Researcher: The target is a RelE/StbE family mRNA interferase toxin, part of a type II toxin-antitoxin system from the Microgenomates group. The binder is an antibody Fv.

Target sequence: MEIEFGSKFNRKLIKIYRKNRSVGYKIDRKINILTTNPDAGALRLHKLSGEKRGYWSISIESDLRIIFCFTKAGILLTDIGSHDEVY

Starting design: VH: QVQLVQSGAEVKKPGESLKISCKGSGYTFTSYSIGWVRQKPGKGLEWVGIIDPRDSYTRYSPSFQGLVTFSADKSSSTAYLQWSSLQASDTAIYYCARELGVLGVADDTVWGQGTTVTVSS VL: QSVLTQPPSASGTPGQRVTISCSGGSSKIRSYFVNWYQQLPATAPKLLIYNNNYRPSGVSDRFSGSKSGTSASLAISGLQSVDEADYFCAAFDFSKRGLLFGGGTKLTVL

The predicted pose of the binder on its target:
Amino acid sequence: MEIEFGSKFNRKLIKIYRKNRSVGYKIDRKINILTTNPDAGALRLHKLSGEKRGYWSISIESDLRIIFCFTKAGILLTDIGSHDEVY
Amino acid sequence: QVQLVQSGAEVKKPGESLKISCKGSGYTFTSYSIGWVRQKPGKGLEWVGIIDPRDSYTRYSPSFQGLVTFSADKSSSTAYLQWSSLQASDTAIYYCARELGVLGVADDTVWGQGTTVTVSS
Amino acid sequence: QSVLTQPPSASGTPGQRVTISCSGGSSKIRSYFVNWYQQLPATAPKLLIYNNNYRPSGVSDRFSGSKSGTSASLAISGLQSVDEADYFCAAFDFSKRGLLFGGGTKLTVL
Repeated sequence: MEIEFGSKFNRKLIKIYRKNRSVGYKIDRKINILTTNPDAGALRLHKLSGEKRGYWSISIESDLRIIFCFTKAGILLTDIGSHDEVY
Repeated sequence: QVQLVQSGAEVKKPGESLKISCKGSGYTFTSYSIGWVRQKPGKGLEWVGIIDPRDSYTRYSPSFQGLVTFSADKSSSTAYLQWSSLQASDTAIYYCARELGVLGVADDTVWGQGTTVTVSS
Repeated sequence: QSVLTQPPSASGTPGQRVTISCSGGSSKIRSYFVNWYQQLPATAPKLLIYNNNYRPSGVSDRFSGSKSGTSASLAISGLQSVDEADYFCAAFDFSKRGLLFGGGTKLTVL
């Protein structure tokens, strides 16, 4: 499974990491779990609907999630943030 | 002053075990990951892997998976790199570095001085 | 084989601007953050540039980084003899779950 990083995701990731390094480490661990065991309950993996149809979400912590879609070779990480920031 | 001080040079034979250390000071040890990097004589840098000292979460480079073990001791602020059976191809300088290899974000990277490991028959 | 390609050597004279390239193939560098490390002879590496173009505190503004498409560059302006070192690019590859280093560039100040 290959992982691609969207430019919006990368910009937001840097901001999050600079504010709180511990959250940055959580993000790294969750991405690792997503690539090795996507069915893990800790991810809270689910499909999105409506305008975000075709995208998926995983939870990093209570109000922080990653938005992604599947590609031929794996996944594309498109956005990260709170509920209001990503929807 | 943030420092990583590594244990001294080692001369070993193939098949022997080895554990080298990396002691952090001048910062909160559990707030940062520790990465390990290998540099063979006259060669470039190779990422060995990373340990988070809070809970000993580890990730190994595929090239090193099953060949080395990381550990960390929070009470002594020390990370360890260990082999159960050295090979001549393990001859290299081994660096520890604070804040290396996680997400590529590295604004607080600090390197140890390196430990030279020589494995020869 | 290295995923990140650097020229094995570069050279310049004092006062010149020198650039060192880092290429990661068609897609990988485009998505990843690139860091640069300086390694002076017989010393540990030192972080020069992180996240493509940011300098840590204490690094001279003579060093700058950029990233465009599949390639990244380190630029050294006002070249000095103390800049003679090996320079490594690095990028994190989530697929391989690790940091990838370029092969290194030996910079000679003539």

Where is the site?

Modeller: It spans the target's opening strand, M1 to F5, and the helical stretch from N10 to T36. Numbering is sequential along each chain, with no antibody scheme. Nothing here is measured: the structures are computed, and each effect on binding reflects how a predictive model rates the interface.

Researcher: In the first trial, does heavy V102I with light F92M push predicted affinity up or down?

Modeller: Down. Heavy V102, in CDR-H3, rests against target Y25 and D28, while light F92, in CDR-L3, makes no lasting contact. The variant cannot be placed reliably, so contacts can't explain the loss or assign it to either edit. The starting sequence remains the working design.

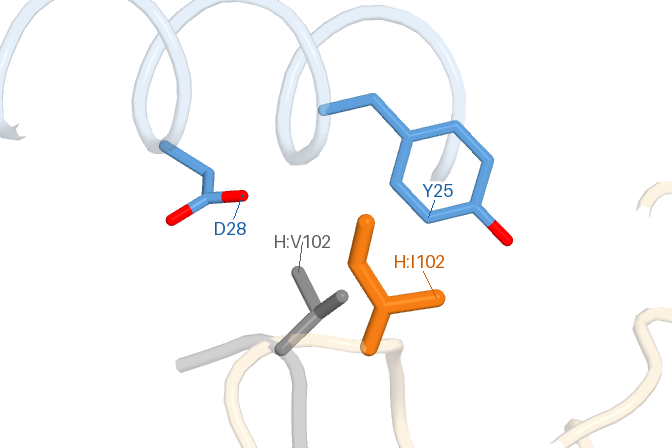
Heavy V102I near target Y25 and D28, with the old side chain gray, the new one orange and target residues blue. Throughout, dashed lines are the polar contacts of just the one model drawn; some don't hold up in repeat predictions, and the text doesn't count them.

Researcher: Before I order heavy D55E, is it predicted to hurt binding?

Modeller: Yes, binding is expected to suffer. In CDR-H2, D55 forms a salt bridge with target R29. Glutamate lies against target S22 instead, the pose shifts, and heavy D52 and Y57 also leave R29 for Y25. The charge is unchanged, so the extra length seems to be the problem.

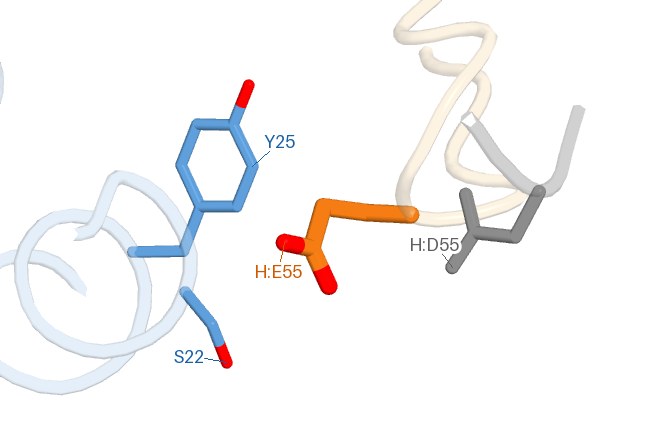
Heavy D55E with target S22 and Y25, the old binder overlaid on the new pose.

Researcher: How would you describe the impact of light S31E?

Modeller: Negative, most likely. This CDR-L1 serine sits against target F5 and makes a backbone hydrogen bond to N10. Glutamate only grazes I3, F5 and N10. A larger, charged side chain probably fits poorly beside that greasy patch.

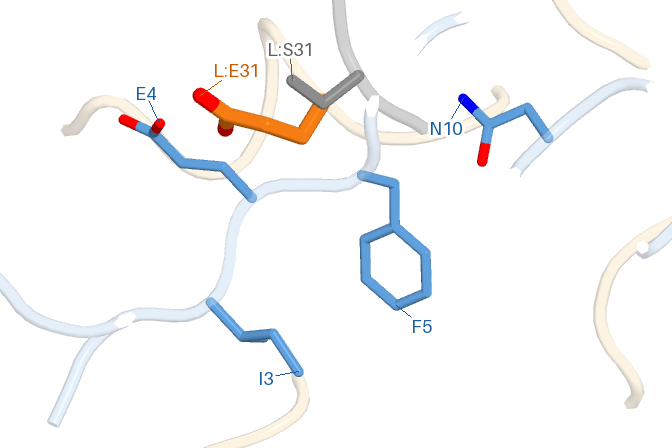
Light S31E beside target I3, E4, F5 and N10.

Researcher: Which way does heavy R54E/Y57T move affinity?

Modeller: Down, by prediction. In CDR-H2, R54 hydrogen-bonds to target S22 and Y57 leans on R29. Neither replacement keeps a stable contact, and heavy D52 loses its salt bridge to R29. Adding acid near an arginine doesn't appear to compensate, though the two edits can't be separated.

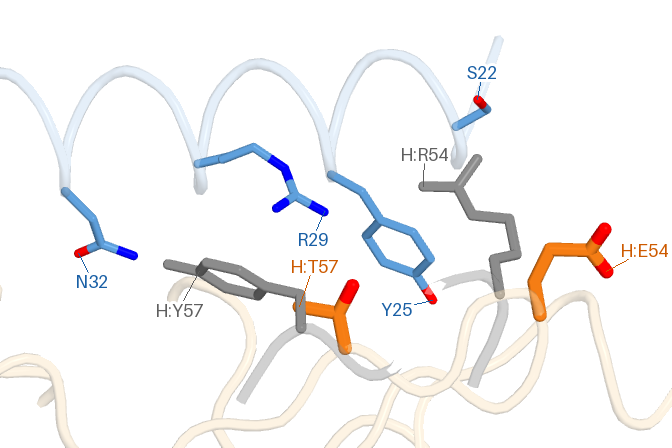
Heavy R54E/Y57T with target S22, Y25, R29 and N32.

Researcher: Would heavy E99D cost us any binding?

Modeller: No, it is predicted to help a great deal. At the base of CDR-H3, E99 hydrogen-bonds to target Y17 and Y25, presses against both and pairs with R21. Aspartate keeps the hydrogen bonds and salt bridge, giving up only the packing on Y25. Heavy A106 now reaches Y17 and heavy R59 reaches N32, so I infer that the shorter acid lets the binder seat more closely. E99D enters the working design.

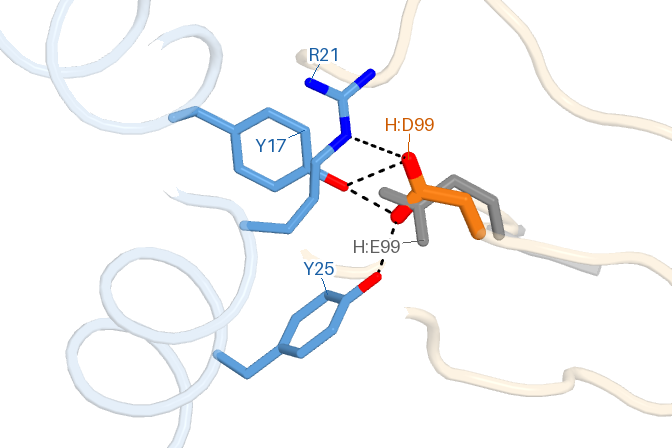
Heavy E99D among target Y17, R21 and Y25.

Researcher: What effect do you expect from heavy D99N with light F94I?

Modeller: A strongly negative one. Neutral N99 keeps only the hydrogen bond to target Y17, losing Y25 and the R21 salt bridge. In CDR-L3, F94 covers target I3, F5 and I31, but the smaller isoleucine misses I31. Heavy S33 and R54 lose hydrogen bonds too. Either edit could be responsible, or both.

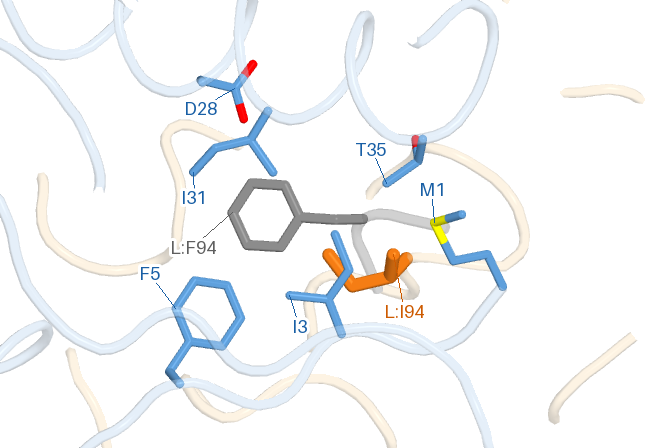
Light F94I with target M1, I3, F5, D28, I31 and T35.

Researcher: Does heavy D108S raise or lower affinity?

Modeller: It lowers predicted affinity sharply. D108, late in CDR-H3, is another acid paired with target R21. Serine, short and uncharged, holds no contact, and heavy R54 loses its bond to S22. The salt bridge seems to matter even with heavy D99 and D107 nearby.

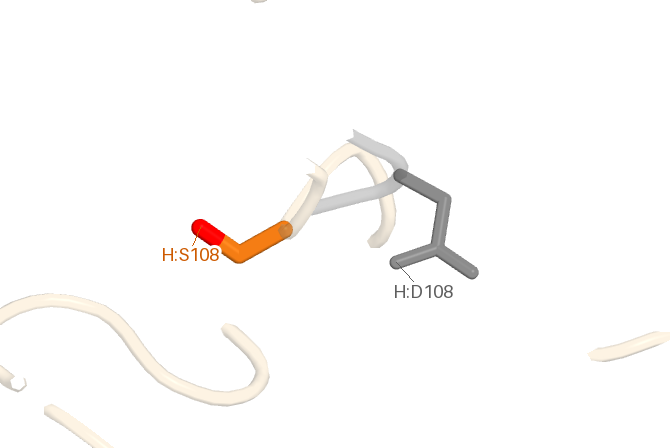
Heavy D108S, the old binder overlaid on the new pose, with no target residue near enough to draw.

Researcher: Suppose I order heavy D55S. Does binding suffer?

Modeller: Yes, in the prediction. The salt bridge to target R29 goes, as does the one from heavy D52. S55 settles against Y25 and heavy Y57 gains a hydrogen bond to D28, apparently too little in return. Taken with D55E, this suggests the position needs both the charge and the length of aspartate.

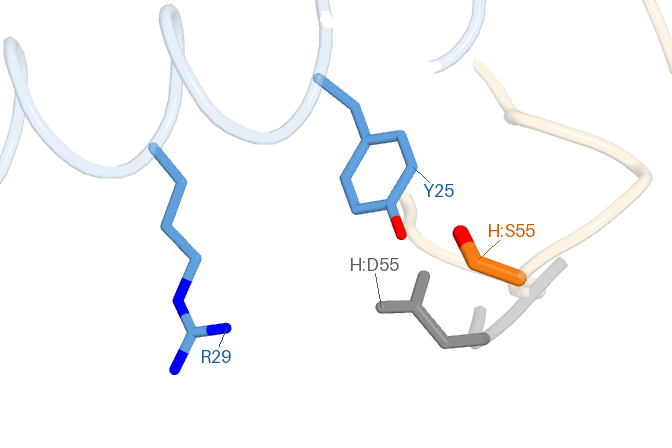
Heavy D55S near target Y25 and R29.

Researcher: How do you rate heavy D108N?

Modeller: Probably harmful, though less so than serine. Asparagine keeps roughly the shape of aspartate but only brushes target R21, and heavy A106 comes off Y17. Both substitutions remove the salt bridge, which points to charge as what counts here.

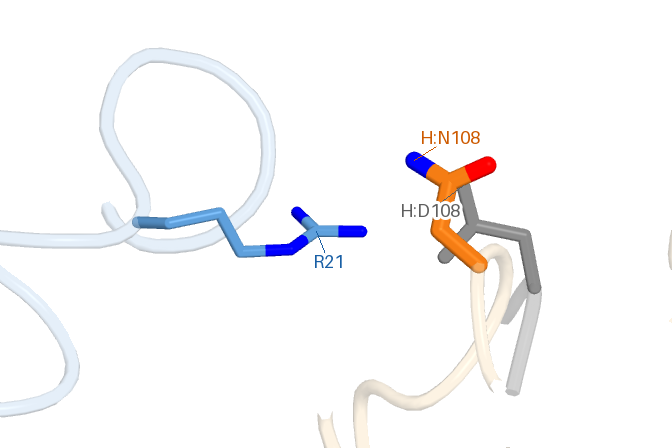
Heavy D108N beside target R21.

Researcher: Is affinity higher or lower with light F94Y?

Modeller: Higher, as modelled. The ring stays on target I3 and I31, leaves F5, and now meets D28 and N32, with a hydrogen bond to D28. Tyrosine plausibly suits this boundary, where hydrophobic surface meets polar side chains. The working design now carries heavy E99D and light F94Y.

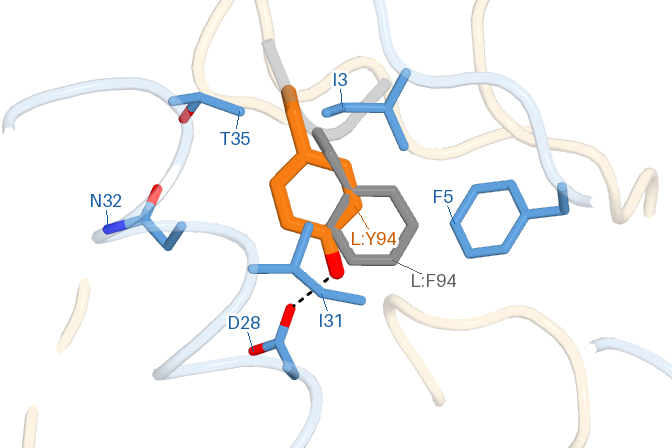
Light F94Y with target I3, F5, D28, I31, N32 and T35.

Researcher: Is there a penalty for ordering heavy S33I/D99K?

Modeller: Yes, a large predicted one. S33, in CDR-H1, touches target Y25 and hydrogen-bonds to it through the backbone, while D99 ties together Y17, R21 and Y25. No trustworthy pose emerges for the variant. Lysine could repel R21 and isoleucine could crowd Y25, but both ideas are conjecture.

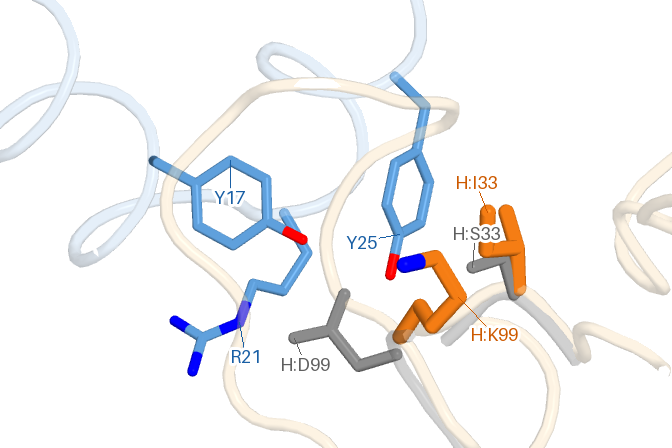
Heavy S33I/D99K with target Y17, R21 and Y25, the variant overlaid on the earlier pose.

Researcher: What impact should light R97K have?

Modeller: Negligible, most likely. In the working design this CDR-L3 arginine hydrogen-bonds to target T35 and lies against T36. Lysine just skims T36, while heavy D107 gains contact with R18. The arginine's contacts may add little, or the gain may offset them. R97 stays.

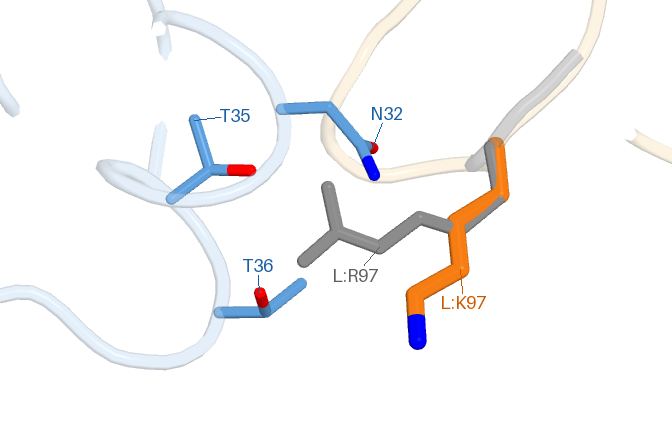
Light R97K near target N32, T35 and T36.

Researcher: Does light Y32P/Y50F tip affinity up or down?

Modeller: Neither way, the prediction suggests. Y32, in CDR-L1, has no regular partner, whereas proline nestles against target F5 and N10. Framework Y50 hydrogen-bonds to target R18, which phenylalanine cannot do without the hydroxyl. Gains and losses may cancel, and neither edit is kept.

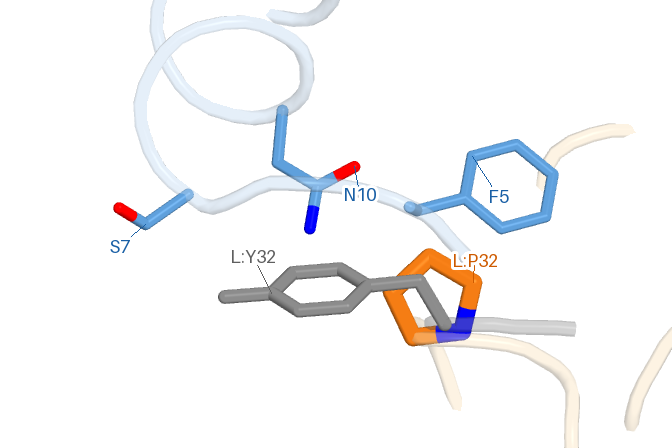
Light Y32P with target F5, S7 and N10.

Researcher: Before heavy V102L with light F33N goes on the order sheet, does it hurt?

Modeller: No, it is expected to help. Leucine rests on target D28 as valine did, and neighbouring heavy L103 gains I27. In CDR-L1, F33 lies against target F5, N10 and L13. Asparagine gives up L13 but keeps F5 and hydrogen-bonds to N10, a natural partner for an amide. Light Y94 loses its packing on D28. Neither edit can be credited alone, and both join the working design.

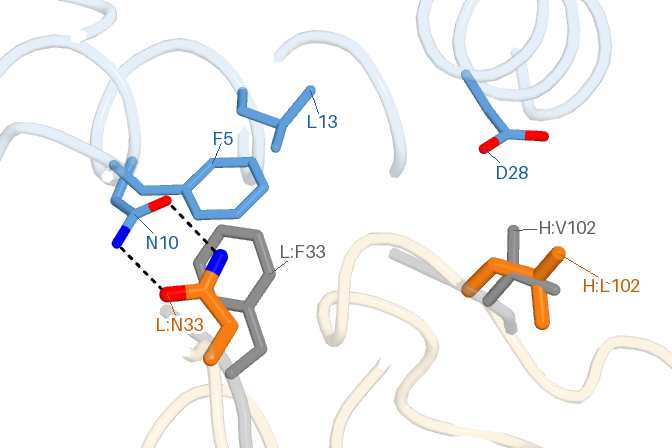
Heavy V102L and light F33N with target F5, N10, L13 and D28.

Researcher: How would you sum up light S95R?

Modeller: Little or no predicted effect. Serine and arginine alike only graze target M1 and E2 from CDR-L3, so the new charge forms no salt bridge with E2. Elsewhere, heavy R54 comes close to the similarly charged target R29. The serine remains.

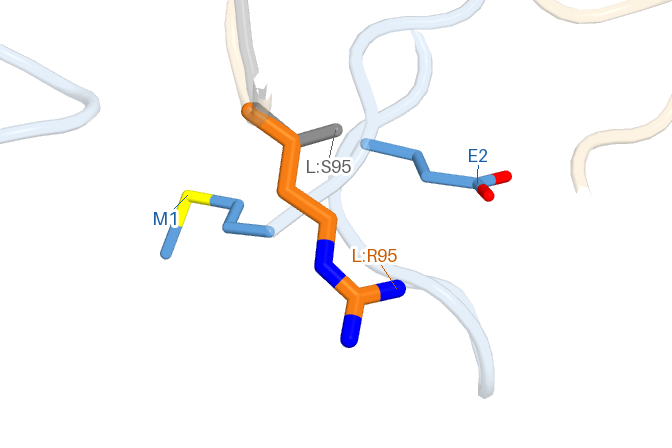
Light S95R near target M1 and E2.

Researcher: Where does heavy S31R/Y32I take affinity?

Modeller: It stays about level, as computed. In CDR-H1, S31 brushes target R21 and Y25, and arginine brushes only Y25. Isoleucine lies against R21 as Y32 did. Heavy D107 loses its salt bridge to R21, and heavy R54 and R98 approach target arginines. The contacts don't explain why that costs so little. The working design is unchanged.

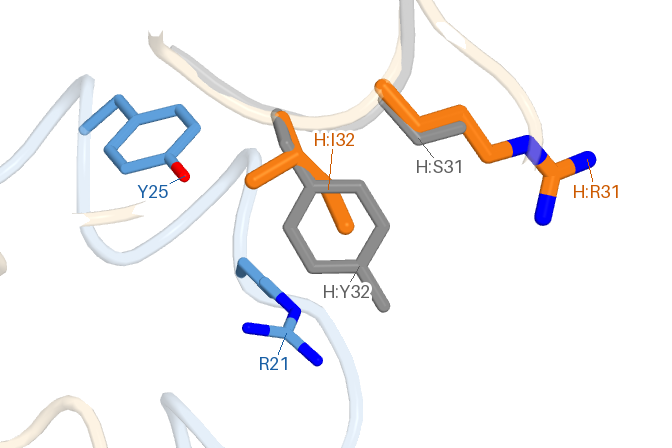
Heavy S31R/Y32I beside target R21 and Y25.

Researcher: Which design comes out best overall?

Modeller: The one with heavy E99D/V102L and light F33N/F94Y. It is predicted to bind far better than the start, with a confidently modelled interface.

Final design: VH: QVQLVQSGAEVKKPGESLKISCKGSGYTFTSYSIGWVRQKPGKGLEWVGIIDPRDSYTRYSPSFQGLVTFSADKSSSTAYLQWSSLQASDTAIYYCARDLGLLGVADDTVWGQGTTVTVSS VL: QSVLTQPPSASGTPGQRVTISCSGGSSKIRSYNVNWYQQLPATAPKLLIYNNNYRPSGVSDRFSGSKSGTSASLAISGLQSVDEADYFCAAFDYSKRGLLFGGGTKLTVL

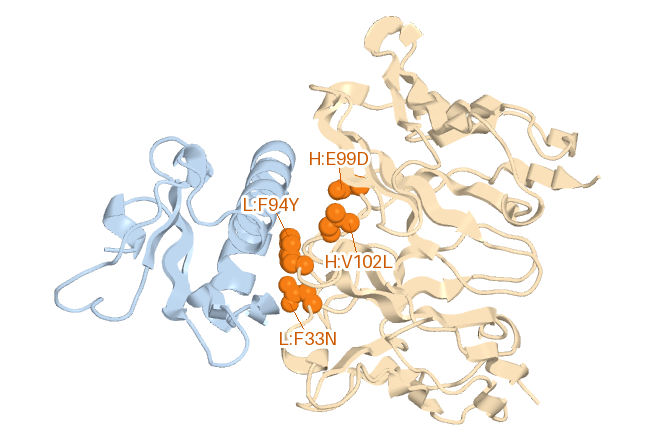
The whole final complex, target pale blue and binder pale orange, with side chains that differ from the start as orange spheres.

Researcher: So what does this target want from a binder?

Modeller: The predictions favor short acids facing its arginines. Heavy D99 links target Y17, R21 and Y25, heavy D108 also pairs with R21, and heavy D52 and D55 hold R29. Aspartate is preferred to glutamate at both heavy 55 and 99.

Hydrophobic heavy L103 and V105 cover the patch formed by target F5, L13, I14, Y17 and I27. At its margins, the predictions favor side chains that both pack and hydrogen-bond: light Y94 between target I31 and D28, and light N33 at N10, although that one is seen only together with heavy L102. Light 95 and 97 and heavy 31 and 32 appear more tolerant.

The predictions argue against neutralizing heavy D55 or D108, lengthening D55, putting glutamate at light 31, or stripping the contacts of heavy R54 and Y57 together. Removing the acid at heavy 99 also looks risky, though that evidence comes only from paired edits.